# Side-chain substitutions in a minibinder against NADH-quinone oxidoreductase subunit E

The target is NADH-quinone oxidoreductase subunit E from Eubacteriales, or possibly one domain of it: MKDLSDFCPEFQEAAAYYASLNTPSDQAILVEFLRETQDIFGCIPNDAKEQIASIMQVKPALIDTLIRLYPSLSSQTYQKEIILCTGSTCSSKQSALLLRKLEQKLQIRQGEVTSDGTYLLRTQKCFKQCGQGPNMKVGDKMYHHVTAELIDQLF

The starting design is an 86-residue minibinder: DPFLDRLLEAFEEEARGVRSARNARRVLRKYLRLLLMELGRRAPLSKALNRRALEVAQRISPPEISFAQLEEALREIFRRHERENQ

Here is the predicted structure of the unmutated complex.
């Protein structure tokens, strides 16, 4: 989960306020937190969903449901996901280096969407293909034995 | 009340530059939070008052924006707290 300090100051202030209410799972408060987040960013960013779910002690699926129910809320849009495997067969050092390379190449942090709206960058712990790692999925295409050179070639 | 007077004066000044529903909601949330913090310092905030403050925040979602309505909402919260704690 992205560190709260990496979000803009306005979101940090909002998050601190909702955390201070100590109203876990209160749906009315959750909806207001989502409306404020929408006002700050123009959508509900994917990385903000994790922060909101943690603070309100709800499952992320509930947030997705509420966004569908409320016309004033919208998910962040993108064309494709880039999912880097961080599972047990990839060393944490190797995975961290590849993630940093992706972030540098795409000019975003994990959980964010590129400025042109093409890619959402995510990580995932298990692709069930650990013997072929490091693994990365771009849209529907799976890449095995991922290297920094491959990342340069693809993006 | 001197605090309420200063709060509403600051609210009015910041609201003067507001031209969008989005920015109106941001300003109201800021001043509602400042008001609730001070009122909670004076006496406990009841569940009913907290529910009313939430309702006020949610009602600023409609496209209709009125500076007077936002100011009156803050005054209503203040008056209700005073009545509950007299």
């Amino acid at each position: 989960m992205k560190d709260l300090s990496d979000f803009c100051p306005e979101f940090q202030e909002a998050a601190a306020y909702y955390a201070s209410l100590n109203t876990p799972s209160d749906q009315a408060i959750l909806v207001e937190f989502l409306r404020e987040t929408q006002d700050i960013f123009g959508c509900i960013p994917n990385d903000a969903k994790e922060q909101i779910a943690s603070i309100m002690q709800v499952k992320p699926a509930l947030i997705d449901t509420l966004i569908r129910l409320y016309p004033s809320l919208s998910s962040q849009t993108y064309q494709k996901e880039i999912i880097l495997c961080t599972g047990s067969t990839c060393s944490s050092k190797q995975s961290a280096l590849l993630l940093r390379k992706l972030e540098q190449k795409l000019q975003i942090r994990q959980g964010e969407v590129t400025s042109d709206g093409t890619y959402l960058l995510r990580t995932q712990k298990c692709f069930k293909q650990c013997g072929q790692g490091p693994n990365m999925k771009v849209g529907d295409k799976m890449y095995h034995h991922v290297t920094a050179e491959l990342i340069d070639q693809l993006f | 009340d001197p605090f309420l007077d200063r709060l509403l004066e600051a609210f009015e000044e910041e609201a003067r530059g507001v031209r969008s529903a989005r920015n109106a909601r941001r300003v109201l949330r800021k001043y509602l939070r400042l008001l609730l913090m001070e009122l909670g310092r004076r006496a406990p905030l009841s569940k009913a008052l907290n529910r009313r403050a939430l309702e006020v925040a949610q009602r600023i979602s409609p496209p209709e924006i009125s500076f007077a309505q936002l100011e009156e909402a803050l005054r209503e919260i203040f008056r209700r707290h005073e009545r509950e704690n007299q």

The site is mostly helical and strongly acidic. One stretch of the target presents Glu32, Glu36 and Asp39, with nonpolar Ala28 and Ile29 at one end. Another carries Glu10, Glu13 and Tyr17. The binder faces the site with Arg22, Arg25, Arg29 and Arg33 along helix 2, and with Leu54 on helix 3.

Structures and effects on binding alike are computed rather than measured, with each verdict reflecting how a predicted interface scores. Each design is built on and compared with the working design, meaning the best so far.

## The arginines of helix 2

The first design makes the substitution R22K, and it is far inferior by the score. The binder's Arg22 lies against target Asp39 and hydrogen-bonds to the backbone of Asp39 and Ile40. With lysine, the binder cannot be placed reliably. The charge is unchanged, so the likely loss is arginine's reach and its broad array of hydrogen-bond donors.

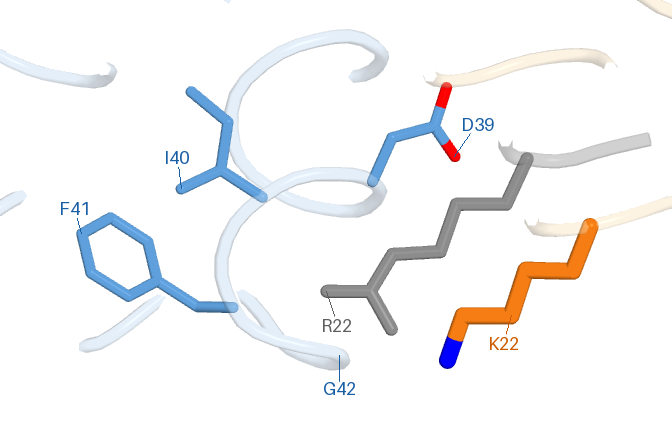
R22K near target Asp39, Ile40, Phe41 and Gly42, with the old side chain gray, the new one orange and the target's residues blue. The close-ups each come from a single predicted structure, whose polar contacts are dashed; only those that persist from model to model count as bonds in the text.

Next is R33E, which is expected to hurt binding badly. Binder Arg33 rests on target Tyr17 and forms a salt bridge with Glu36, whereas the variant has no dependable binding geometry. Reversing the charge presumably turns attraction to Glu36 into repulsion.

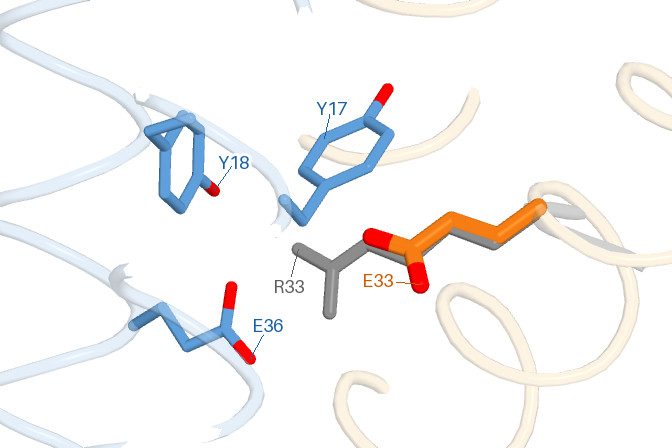
R33E laid onto the earlier design's pose, with target Tyr17, Tyr18 and Glu36.

With R29K, the score is again far inferior. Binder Arg29 bridges target Glu32 and Asp39 while lying against Glu36, and the lysine variant's position is uncertain. A guanidinium group can engage separate carboxylates more readily than a single amine, which may be why charge alone falls short.

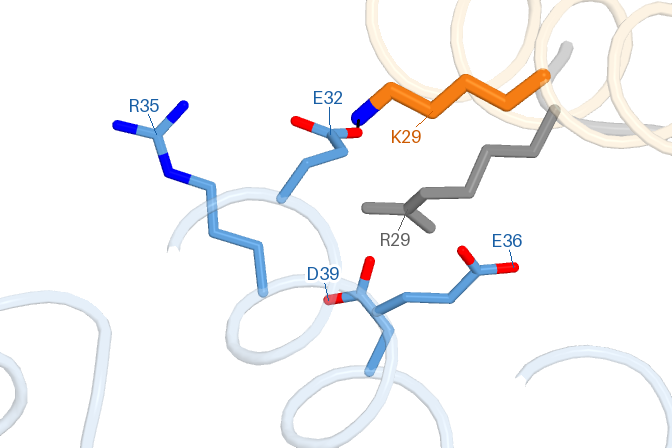
R29K among target Glu32, Arg35, Glu36 and Asp39.

Combining R22V with R25T is predicted to hurt. Both binder arginines engage target Asp39, Arg22 through its backbone and Arg25 through a salt bridge. Their short, branched replacements probably cannot reach it, and no trustworthy complex emerges. The penalty cannot be divided between the two, and the contacts do not explain why it is milder than that of R22K.

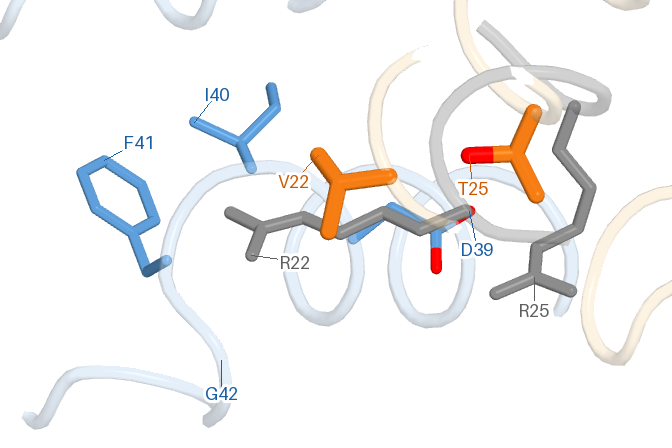
R22V and R25T laid onto the earlier design's pose, with target Asp39, Ile40, Phe41 and Gly42.

## Helix 3 and the surface around target Tyr17 and Glu32

P62A, in helix 3, is superior by the score and gives a new working design. Neither proline nor alanine here makes a lasting target contact. The gains lie on helix 2, where binder Arg22 now meets target Gly42, Arg26 meets target Glu10 and Arg29 meets target Arg35. Proline lacks the amide hydrogen used in helical bonding, so alanine may regularize helix 3 and indirectly adjust how the binder sits.

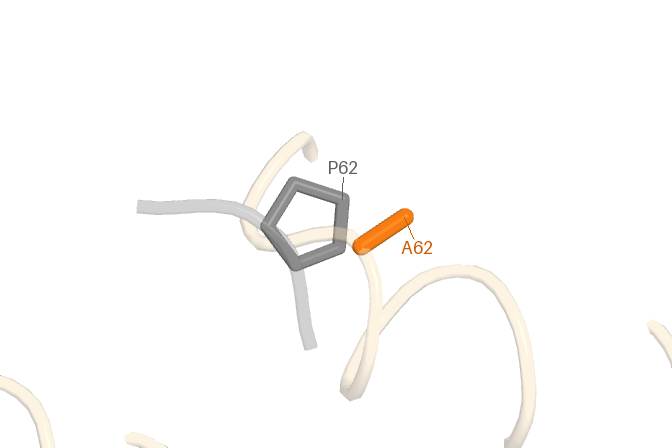
P62A, with no target residue close enough to be drawn.

On that background, L36M is expected to help, and it too is carried forward. Both side chains lie against target Tyr17. Elsewhere, binder Ser61 gains a hydrogen bond to target Glu32, while binder Arg33 loses its close packing with target Glu36. Flexible methionine may accommodate the ring in a way that lets the interface settle differently.

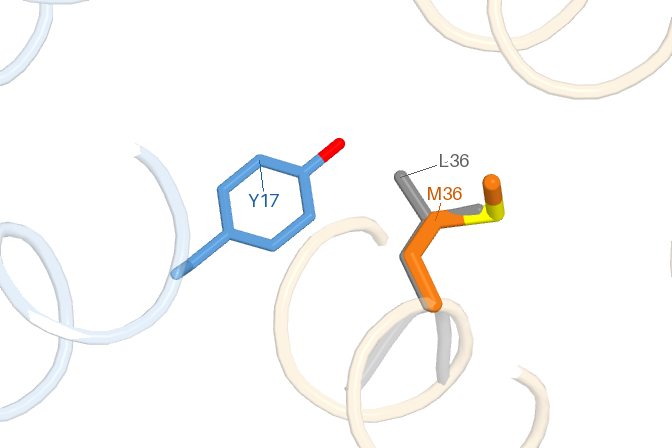
L36M beside target Tyr17, with the old binder laid onto the new pose.

R29Y produces a design that is far inferior by the score. In the working design, binder Arg29 lies along target Arg35 and Glu36 and pairs with Asp39. Tyrosine keeps the Glu36 contact and hydrogen-bonds to target Glu32, but the salt bridge goes. Binder Arg22, Arg26 and Arg33 also lose packing against target Gly42, Glu10 and Glu13, respectively. Taken with R29K, this suggests that the position needs both the charge and the shape of arginine.

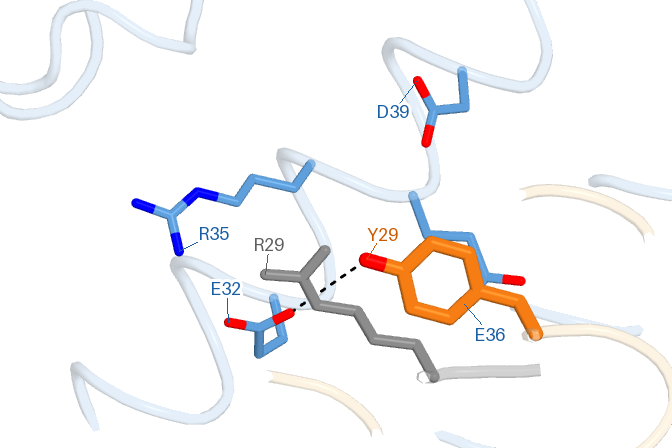
R29Y among target Glu32, Arg35, Glu36 and Asp39.

Back on helix 3, Q58I is expected to hurt greatly. Binder Gln58 sits against target Glu32, and with isoleucine the prediction settles on no clear arrangement. A branched hydrocarbon is plausibly a poorer neighbor for a carboxylate than a flexible, polar amide.

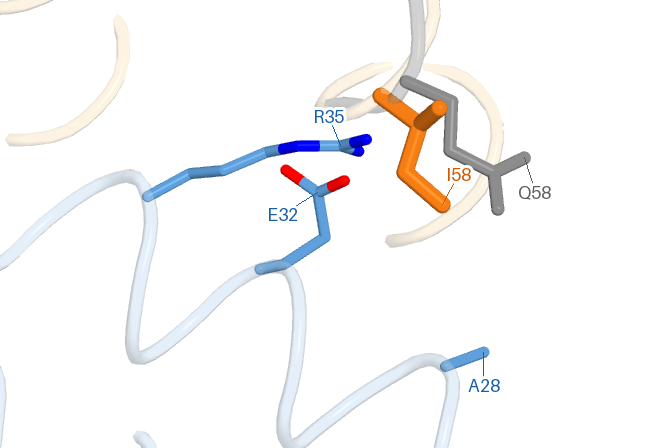
Q58I laid onto the earlier design's pose, with target Ala28, Glu32 and Arg35.

## Along helix 2, between target Asp39 and Glu13

By the score, R22H is far inferior to the working design. Histidine still touches target Asp39 and hydrogen-bonds to its backbone, but it loses Gly42, and binder Arg25 loses its packing against Asp39. The backbone bond apparently does not suffice when it comes from a shorter, mostly neutral side chain.

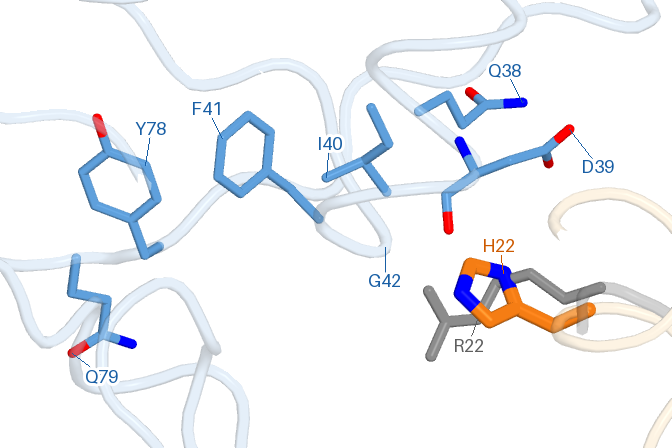
R22H with nearby target residues, including Gln38, Asp39, Ile40 and Gly42.

R33M is likewise predicted to hurt severely. Binder Arg33 by now lies across target Glu13, Ala14 and Tyr17, with salt bridges to Glu13 and Glu36. The methionine variant cannot be positioned with any certainty. Since a neutral replacement fares badly as well as an acidic one, the salt bridges themselves probably matter.

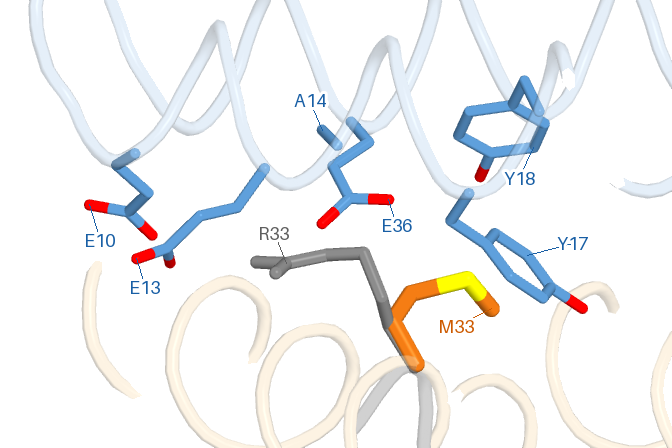
R33M laid onto the earlier design's pose, with target residues including Glu13, Ala14, Tyr17 and Glu36.

The next design pairs R22H with M37F and scores as far inferior. Binder Arg22 normally engages target Asp39 and Gly42, and binder Met37 covers target Ala16 and Tyr17. Neither replacement holds a consistent contact. Binder Arg25 also loses packing on target Asp39, and Arg33 loses both packing and its salt bridge with target Glu13. R22H alone already carries a large penalty, so the effect of phenylalanine remains unknown.

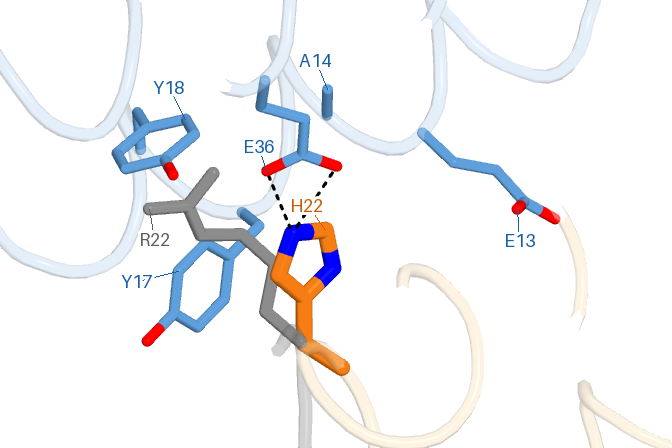
R22H in the double variant, with the old binder laid onto the new pose and target Glu13, Ala14, Tyr17, Tyr18 and Glu36 drawn.

R25Y is expected to hurt. Where binder Arg25 forms a salt bridge with target Asp39, tyrosine only grazes it. Binder Ser61 loses its hydrogen bond to target Glu32 and its contact with Arg35, and binder Arg29 comes close to the like charge of that target arginine. Renewed packing of binder Arg33 on target Glu36 seems insufficient to compensate.

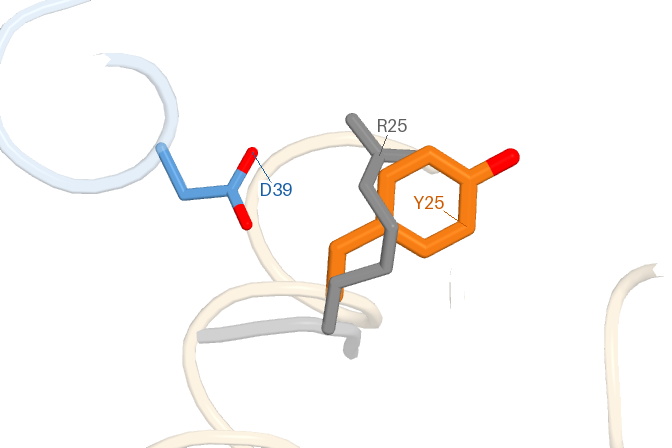
R25Y beside target Asp39.

## The edges of the interface

L34R and P63G together are superior by the score, and both enter the working design. Binder Leu34 has no persistent target partner, whereas Arg34 forms a salt bridge with target Glu13. Binder position 63, in a loop, makes no regular contact as proline or glycine, and Arg22 gives up its contact with target Gly42. The new charge pair is an attractive explanation, but a more flexible loop could also contribute, and neither substitution is tested alone.

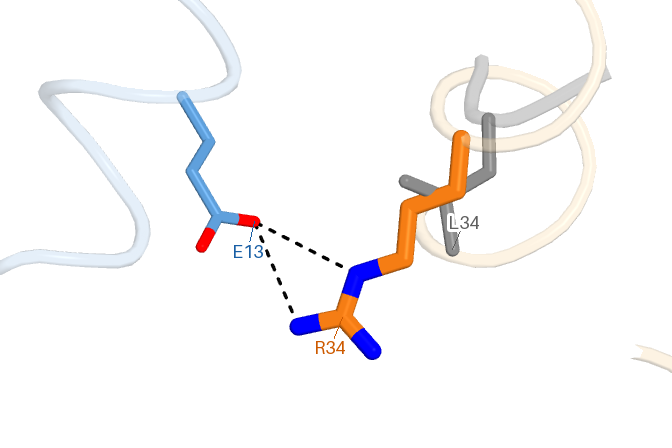
L34R beside target Glu13.

Making R22N and S61N together is predicted to hurt substantially. Binder Asn22 scarcely reaches target Asp39, and the backbone hydrogen bonds to Asp39 and Ile40 disappear. Binder Asn61 keeps the hydrogen bond to target Glu32 and adds contact with Arg35. Elsewhere on the binder, Leu54 shifts from target Ala28 and Ile29 to Glu32, and Arg25 loses packing on target Asp39, although Arg29 gains a salt bridge to target Glu32 and Arg33 gains packing on target Glu36. Earlier results cast suspicion on position 22, but this pair does not isolate it.

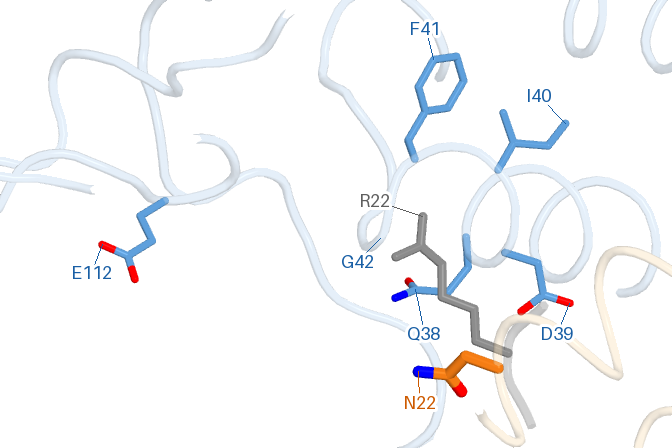
R22N with nearby target residues, including Gln38, Asp39, Ile40 and Gly42.

M37L leaves the score essentially unchanged, and the working design keeps methionine. Leucine retains the contact with target Tyr17 but loses Ala16, while binder Leu54 picks up target Glu32. The Ala16 contact therefore looks dispensable in this setting.

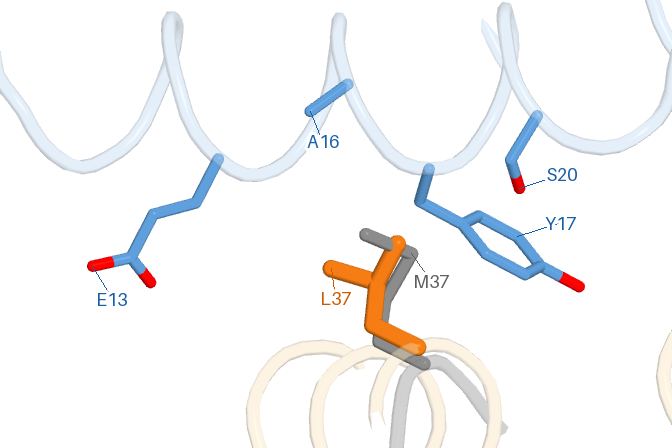
M37L near target Glu13, Ala16, Tyr17 and Ser20.

## The interface as a whole

The best design carries L34R, L36M, P62A and P63G. It is far superior to the start by the score, and its interface is predicted with confidence.

Its sequence is: DPFLDRLLEAFEEEARGVRSARNARRVLRKYLRRLMMELGRRAPLSKALNRRALEVAQRISAGEISFAQLEEALREIFRRHERENQ

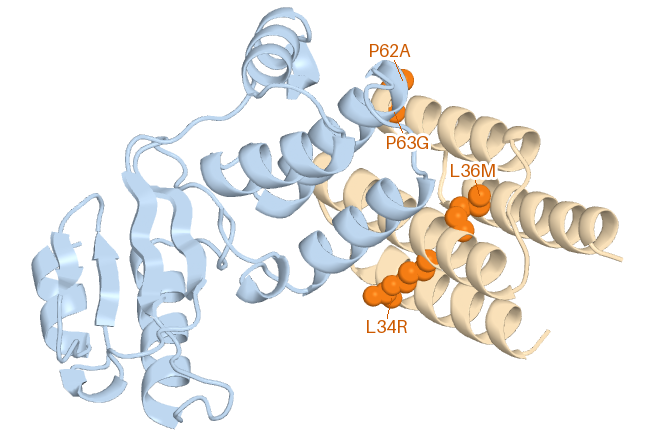
The final complex, with the target pale blue, the binder pale orange and the side chains that differ from the start as orange spheres.

Against this target, the predictions favor a helix lined with arginines. On the binder, Arg22 hydrogen-bonds to the target backbone at Asp39 and Ile40, Arg25 and Arg29 pair with target Asp39, and Arg33 spans target Glu13 and Glu36. Binder Arg26 and Arg34 extend the pattern to target Glu10 and Glu13, though their individual worth is untested.

Around this charged core, they favor flexible nonpolar side chains against target Tyr17: methionine at binder position 36, and methionine or leucine at 37. On helix 3, the preferred design sets Leu54 on target Ala28 and Ile29, and surrounds target Glu32 with small Ala57 and polar Gln58 and Ser61. Alanine is preferred to proline at binder position 62, even without a direct contact.

The predictions argue against isoleucine at binder position 58 and against shortening, neutralizing or reversing the charge of the central arginines. At positions 22 and 29, even lysine is expected to be a poor replacement.